Redesigning a nanobody against acyl carrier protein

The target, acyl carrier protein: MDKDEVFNKIADLVADQFDVDRSKITGDLNFKNDLDADSIDFVEFVLDMEDTFNAEISDEDAEKLNTINEAVDFVMAHQK

The starting nanobody: QVQLVETGGGLVQPGGSLRLSCAASGFRMFFRFMGWARQVPGKGLEWVSYIDSFNDATYQDSVKGRFTISRDNAKSTVYLQMNSLKPEDTAVYYCATIMPRRRLPSITISWGQGTQVTVSS

Predicted complex (target, then binder):
């Protein structure tokens, strides 16, 4: 998957999980600060990412995912 | 398989301190709330404290300011620092892991074997 394709899939997950207008989603949005994610919301999003991209996200990597771009970068670096 | 093993209990005088540890295995700590509950003699099981995936802690009123929960995900360990202990803190303390779910009221809690804390002069 190329970077635009990964972004679009992540943005779709974000719009669904956080009930946000898909057209307003940009890569620099912060899950906690811009999307008001609580810990349950964020965990559910990360689990949805795992299912979508068939990946396992470690504690260490999950702790580093602060923005949508960081989630995209994680997928780009770990896709097979 | 989820496993939780508590250590650090014991006998301590009023005003003393203990640090409980909970060694966790079989799951990824970031994706769980972790907590401590206690079985007080003559009472049911009661929550003491829990810590969420963002490391935000919640405490029962009777222990606020005296107890501190923390977690070290790299070591798969949860701690409960208990200061200014009182006789009413005497209980079996259980470590717990909770899979939080918002969309369904399907809460899965797994428990350790417990560790006895006795506060007595």
């Amino acid at each position: 998957m190329d970077k635009d394709e990964v972004f679009n899939k992540i943005a779709d997950l974000v719009a669904d999980q956080f009930d946000v207008d898909r057209s307003k989603i940009t890569g620099d949005l912060n899950f906690k600060n811009d999307l008001d994610a609580d810990s349950i919301d964020f965990v559910e999003f990360v689990l949805d990412m795992e299912d979508t991209f068939n990946a396992e996200i470690s504690d260490e990597d999950a702790e580093k995912l602060n923005t949508i771009n960081e989630a995209v970068d994680f997928v780009m670096a770990h896709q097979k | 398989q989820v496993q939780l093993v508590e250590t650090g209990g014991g006998l301590v005088q009023p005003g003393g301190s203990l640090r409980l540890s909970c060694a966790a295995s079989g799951f990824r700590m970031f994706f769980r709330f972790m907590g401590w509950a206690r079985q007080v003699p003559g009472k049911g099981l009661e929550w003491v404290s829990y810590i969420d995936s963002f490391n935000d802690a919640t405490y029962q009123d009777s222990v606020k300011g005296r107890f501190t929960i923390s977690r070290d995900n790299a070591k798969s360990t949860v701690y409960l620092q208990m200061n200014s202990l009182k006789p009413e803190d005497t209980a079996v303390y259980y470590c717990a892991t909770i899979m939080p779910r918002r969309r369904l009221p399907s809460i899965t809690i797994s428990w350790g074997q417990g560790t006895q804390v006795t506060v007595s002069s």

The site is largely helical and acidic. A hydrophobic strip of target residues, Ile40, Phe42, Val43, Val46 and Leu47, is bordered by carboxylates, including Asp38, Asp41, Glu44, Asp48, Glu50, Asp59 and Glu63. All three CDRs of the binder reach it. Residues are numbered sequentially along each chain, not by an antibody scheme. Every structure and binding effect described here is computed, and none is measured. Each candidate is built from, and compared with, the best design so far, the incumbent.

Candidate 1. R28G removes a CDR1 arginine that forms a salt bridge with target Glu50 and a hydrogen bond to the backbone of target Ile57. Checked in silico, it looks like a major downgrade. No reliable pose emerges. Glycine can make neither side-chain interaction, so the loop probably loses an anchor.

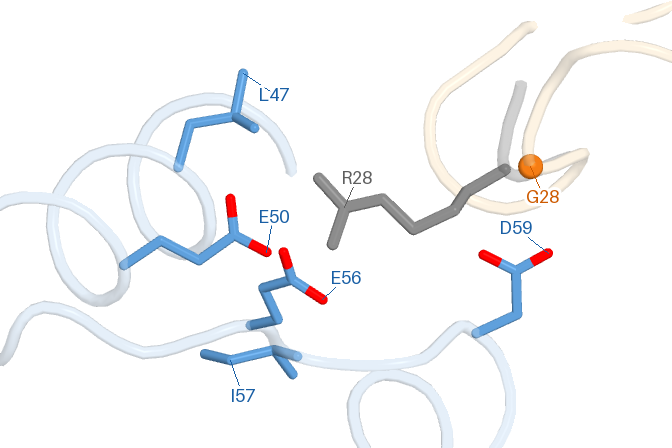
R28G near target Glu50 and Ile57, with the old side chain gray, the new one orange and target residues blue. Dashes in these pictures mark polar contacts in a single prediction; only those that persist from model to model count as bonds in the text.

Candidate 2. F31S replaces the CDR1 ring that lies against target Val43, Val46 and Leu47. The predicted outcome for engagement of the target is a large loss. The complex cannot be modelled with confidence, presumably because a small polar side chain leaves this greasy helical face uncovered.

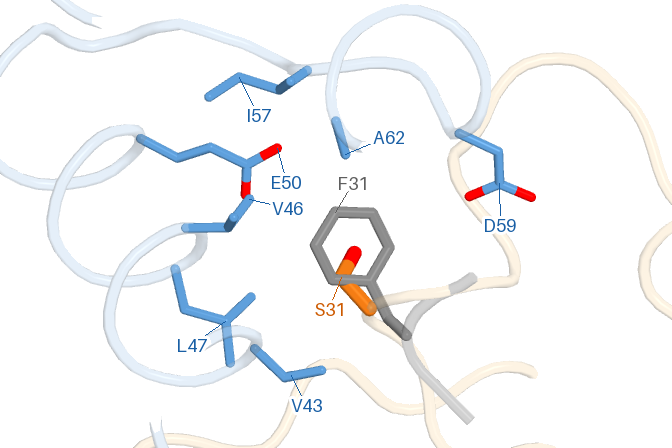
F31S beside target Val43, Val46 and Leu47.

Candidate 3. F30Y adds a hydroxyl to the CDR1 residue that rests against target Phe42, Asp59, Ala62 and Glu63, and whose backbone hydrogen-bonds to that aspartate. Given this replacement, the binder is expected to bind worse. Its placement becomes uncertain. The hydroxyl may be awkward to accommodate, though there are no trustworthy contacts to show it.

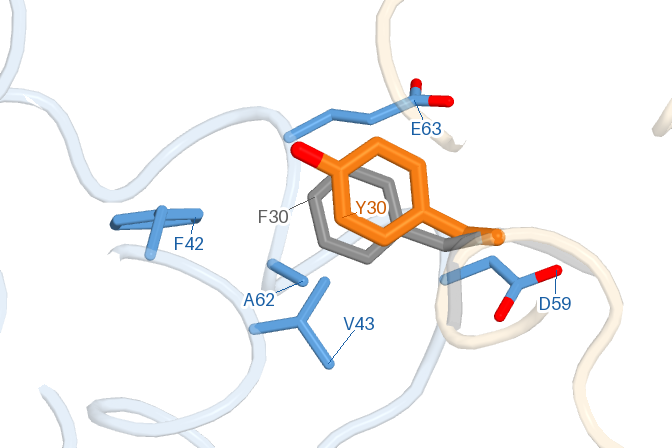
F30Y among target Phe42, Asp59, Ala62 and Glu63.

Candidate 4. R28N puts a neutral amide in place of the arginine that reaches target Glu50 and the Ile57 backbone. In silico, this is a steep downgrade, with no dependable pose. Taken with glycine, it suggests that polarity alone is not enough and that the position needs reach, positive charge or both.

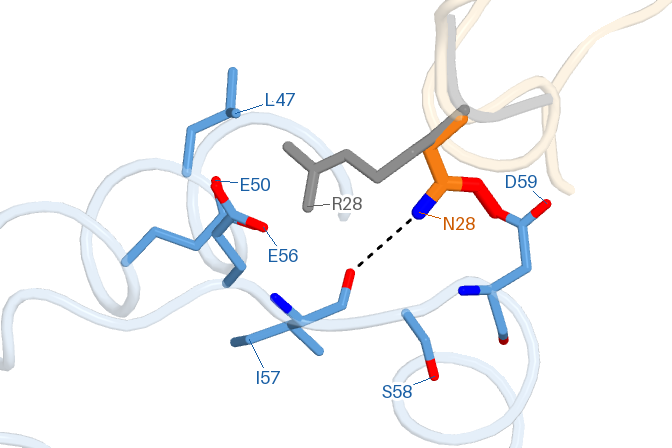
R28N near target Glu50, Glu56 and Ile57.

Candidate 5. M29T+F30H+F33Y changes three CDR1 residues. Binder Met29 and Phe30 both make backbone hydrogen bonds to target Asp59, with the Phe30 ring in its niche by target Phe42 and Ala62, while binder Phe33 touches target Ile40. The computed outcome is a heavy loss, and the binding mode is unresolved. All three replacements add polarity, which may suit this surface poorly, but their effects cannot be separated.

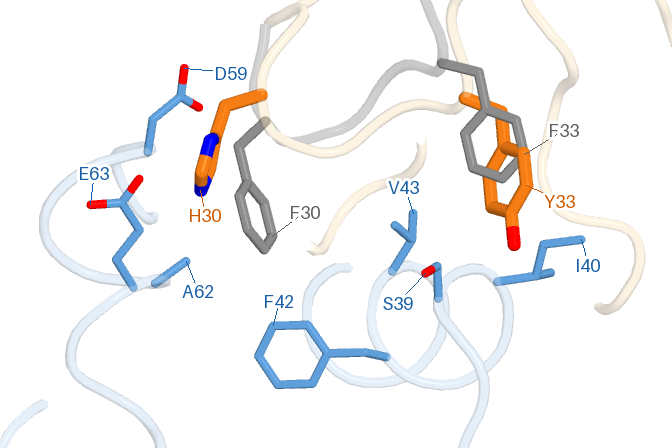
F30H and F33Y with target Ile40, Phe42, Asp59 and Ala62.

Candidate 6. D52W replaces the CDR2 aspartate that sits against target Ser39 and hydrogen-bonds to it. With tryptophan here, the binder is predicted to bind far worse. No convincing pose is found. An indole is probably too bulky for a spot occupied by a short polar group.

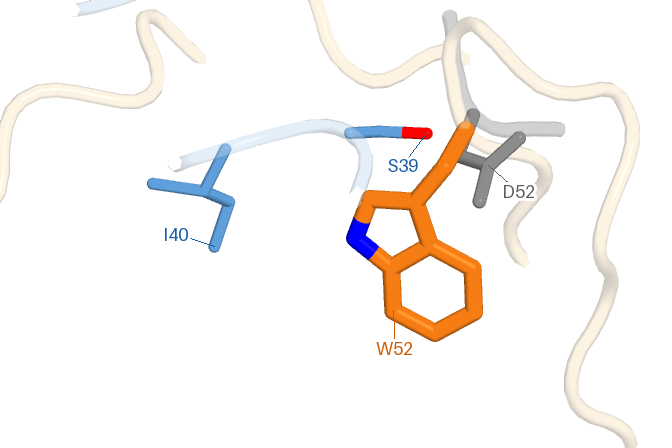
D52W beside target Ser39 and Ile40.

Candidate 7. F33M exchanges the ring touching target Ile40 for a flexible thioether. Checked computationally, it looks like an upgrade and becomes the incumbent. Binder Met33 has no persistent target contact, but in CDR3, Arg103 gains salt bridges to target Glu44 and Asp48. The benefit may therefore be indirect, through a shift in how that loop settles.

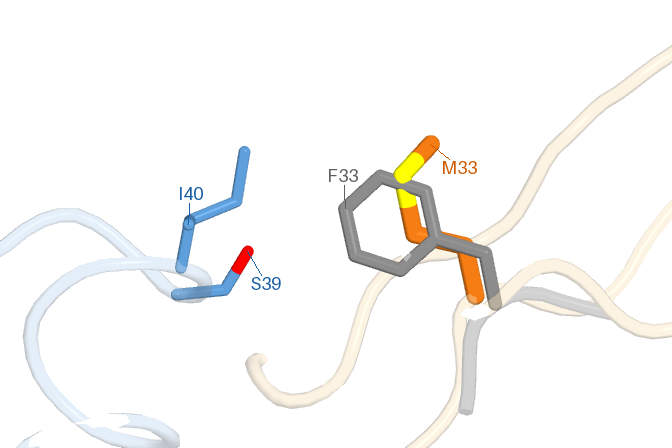
F33M near target Ser39 and Ile40.

Candidate 8. S53P+P100I+R103K spans CDR2 and CDR3. Binder Ser53 only grazes target Ser39 and Val43, binder Pro100 touches target Ile40, and binder Arg103 pairs with target Glu44 and Asp48. The predicted outcome is an improvement, and all three are carried forward. Pro53 now sits against the serine and valine, and Ile100 keeps the isoleucine contact. Lys103 retains the bridge to target Asp48, trades the one to target Glu44 for a backbone hydrogen bond while still lying against it, and hydrogen-bonds to target Gln17. Binder Arg101 also comes against that glutamate. Closer packing is a plausible explanation, but no single replacement can take the credit.

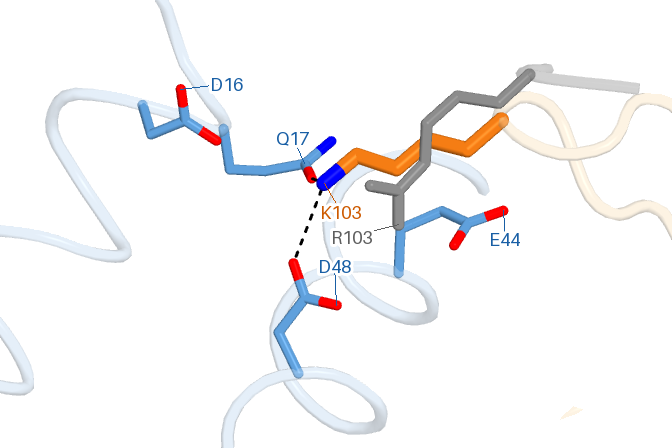
R103K with target Gln17, Glu44 and Asp48.

Candidate 9. F31H puts an imidazole where the phenyl ring covers target Val43, Val46 and Leu47. So altered, the binder is expected to bind much worse, and it has no well-defined pose. A ring as such seems insufficient, since histidine would bring polar nitrogens against an aliphatic surface.

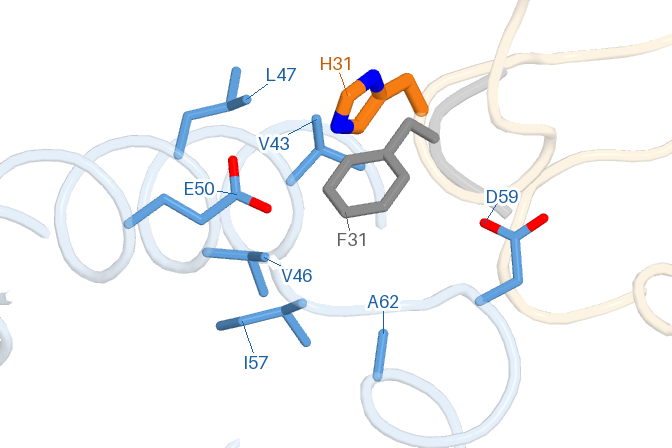
F31H facing target Val43, Val46 and Leu47.

Candidate 10. F31L offers the same three target residues an aliphatic side chain instead of phenylalanine. In silico, it looks like a wash, so the incumbent stays. Leu31 touches target Val43 and Val46 but not Leu47. Binder Phe30 trades target Phe42 and Glu63 for Val46 and Ile57, binder Arg28 gains contact with target Glu56, and binder Asp52 loses its hydrogen bond to target Ser39. Set beside serine and histidine, this suggests that hydrophobic bulk matters more at 31 than aromaticity.

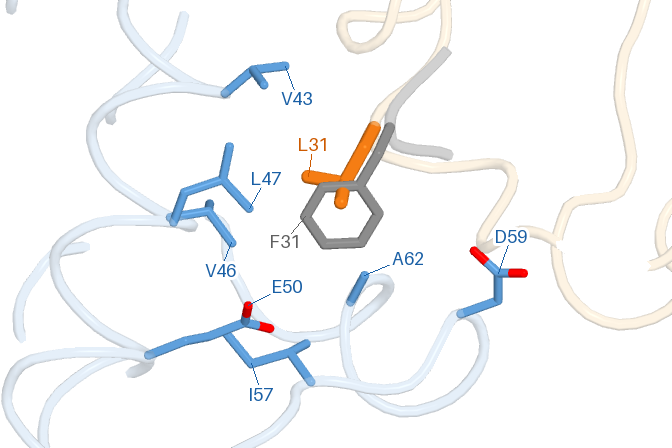
F31L against target Val43, Val46 and Leu47.

Candidate 11. M33F restores the original ring where methionine has no lasting contact with the target. The computed outcome is an improvement, making this the incumbent. Binder Phe33 again meets target Ile40. The preference is the reverse of that in candidate 7, but the binder now carries Pro53, Ile100 and Lys103. The better residue at 33 apparently depends on its surroundings, and the contacts do not settle why.

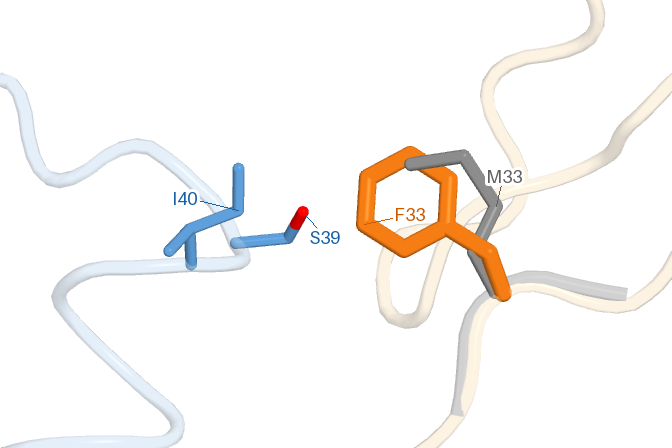
M33F next to target Ser39 and Ile40.

Candidate 12. D52H replaces the aspartate that touches and hydrogen-bonds to target Ser39. With this replacement, the binder is predicted to bind far worse. His52 merely brushes the serine, and the hydrogen bond is gone. Candidate 10 lost that bond without a net penalty, so poor fit of a ring, as suspected for tryptophan, or loss of the charge may also contribute.

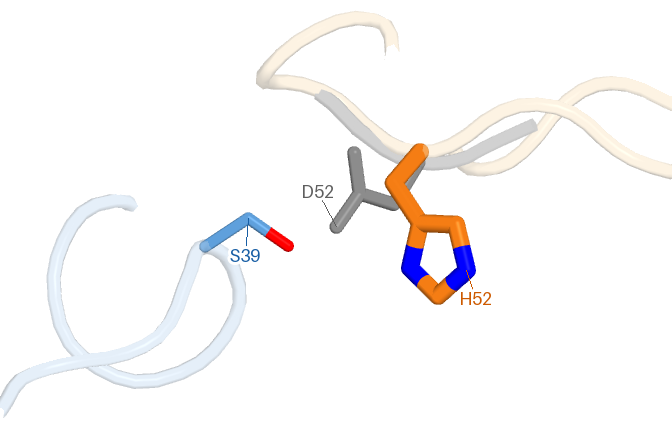
D52H beside target Ser39.

Candidate 13. F30Y+F33L+P53L alters the ring by target Phe42 and Ala62, the ring on target Ile40, and the proline against target Ser39 and Val43. Checked in silico, it looks like a severe downgrade. Tyr30 keeps the contacts phenylalanine made, but Leu33 hardly reaches target Ile40, Leu53 loses target Val43, and binder Lys103 loses its backbone hydrogen bond to target Glu44. Looser packing could be responsible, although F30Y was also unfavorable alone and the blame cannot be divided.

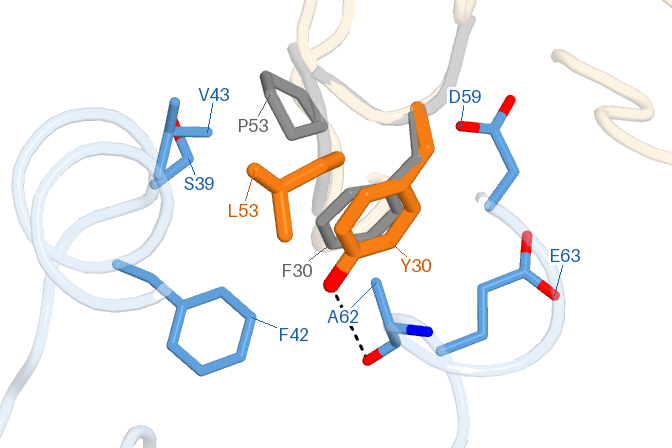
F30Y and P53L with target Ser39, Phe42, Val43 and Ala62.

Candidate 14. R28Y+R101K+R102Y replaces three arginines. Binder Arg28 holds target Glu50 and Ile57, and binder Arg101 bridges to target Glu44 while lying against it and Leu47. Binder Arg102 bridges to target Asp38 and Asp41, touches Ile40 and makes a backbone hydrogen bond to Glu44. The predicted outcome is a large loss, without a credible pose. Removing two positive charges that face an acidic surface is a likely cause, though no replacement is isolated.

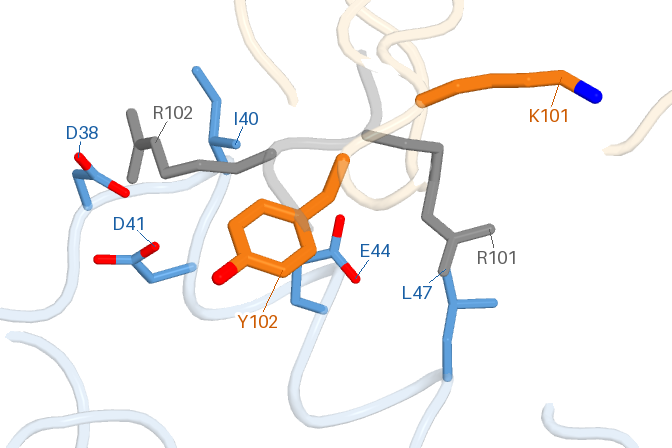
R102Y and R101K laid onto the earlier design's pose, near target Asp38, Asp41, Glu44 and Leu47.

Candidate 15. K103H changes the CDR3 lysine that bridges to target Asp48, hydrogen-bonds to target Gln17 and contacts target Glu44 by packing and a backbone hydrogen bond. Given histidine, the binder is expected to bind worse. Only a glancing contact with the glutamate remains. Shorter and mostly neutral, histidine probably cannot span this site as lysine or arginine does.

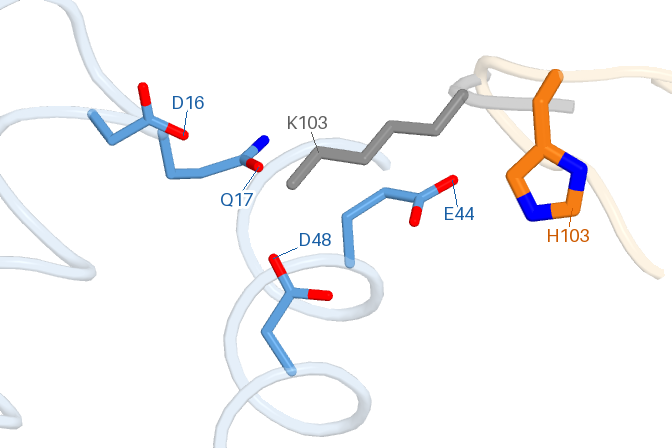
K103H near target Gln17, Glu44 and Asp48.

Candidate 16. M29N replaces a CDR1 residue whose only target contact is a backbone hydrogen bond to Asp59. Computationally, it looks like a sharp downgrade. The bond survives, so the contacts do not explain the result. Methionine may help support the shape of the loop.

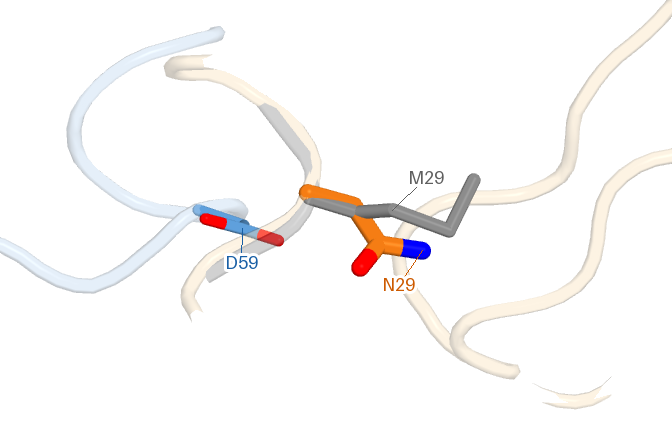
M29N near target Asp59.

Candidate 17. R102K keeps the charge on the residue that bridges to target Asp38 and Asp41, touches Ile40 and makes a backbone hydrogen bond to Glu44. The computed outcome is a loss. Lys102 preserves all these contacts and adds packing against target Asp41, so no missing interaction accounts for it. A broad guanidinium may simply engage two carboxylates better than an amine can.

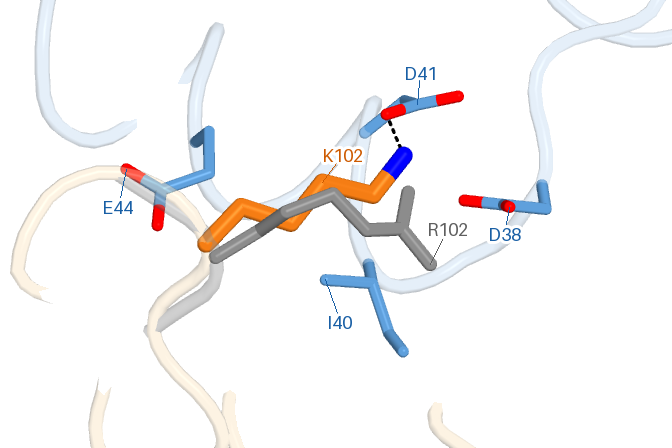
R102K with target Asp38, Ile40, Asp41 and Glu44.

Candidate 18. F30H puts imidazole in the niche formed by target Phe42, Asp59, Ala62 and Glu63. With this replacement, the binder is predicted to bind much worse. His30 keeps the backbone hydrogen bond and the other contacts but loses target Phe42, while binder Phe31 trades target Leu47 for Ala62. As with tyrosine, a more polar ring seems to suit the niche less well, and here it may also displace its neighbor.

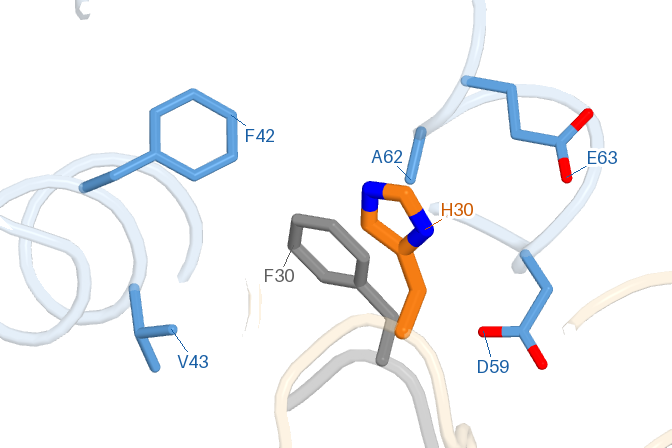
F30H among target Phe42, Asp59, Ala62 and Glu63.

The best design is candidate 11, which differs from the start by S53P+P100I+R103K. Its interface is modelled with confidence, and it is predicted to bind far better than the starting nanobody.

Its sequence: QVQLVETGGGLVQPGGSLRLSCAASGFRMFFRFMGWARQVPGKGLEWVSYIDPFNDATYQDSVKGRFTISRDNAKSTVYLQMNSLKPEDTAVYYCATIMIRRKLPSITISWGQGTQVTVSS

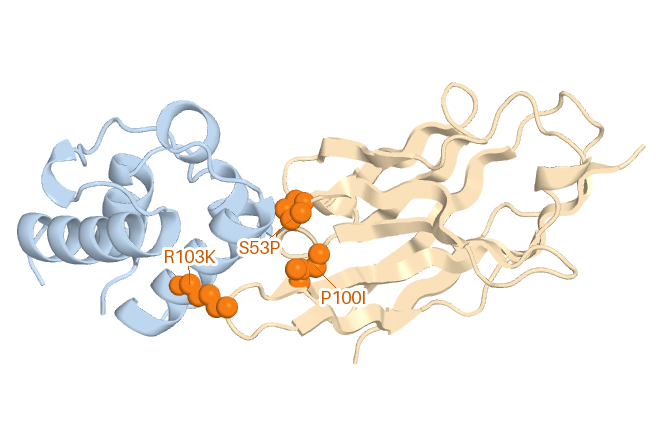
The final complex, with the target pale blue, the binder pale orange and side chains that differ from the start as orange spheres.

Against this target, the predictions favor a hydrophobic center flanked by long cations. The center wants phenylalanine at binder position 30, by target Phe42 and Ala62, and phenylalanine or leucine at 31, over target Val43 and Val46. Pro53, Ile100 and Lys103 are favored as a set, and alongside them phenylalanine is preferred to methionine at 33, against target Ile40. At the acidic rim, the predictions favor arginine at binder 28 for target Glu50, arginine over lysine at 102 for target Asp38 and Asp41, and lysine over histidine at 103 for target Asp48. Binder Arg101 adds a bridge to target Glu44, though it is never varied alone.

They argue against polar side chains at binder 30 and 31, rings in place of Asp52 beside target Ser39, and neutral residues in place of the rim cations. They also favor keeping binder Met29 over asparagine, a reminder that preserving every contact does not guarantee preserving predicted binding.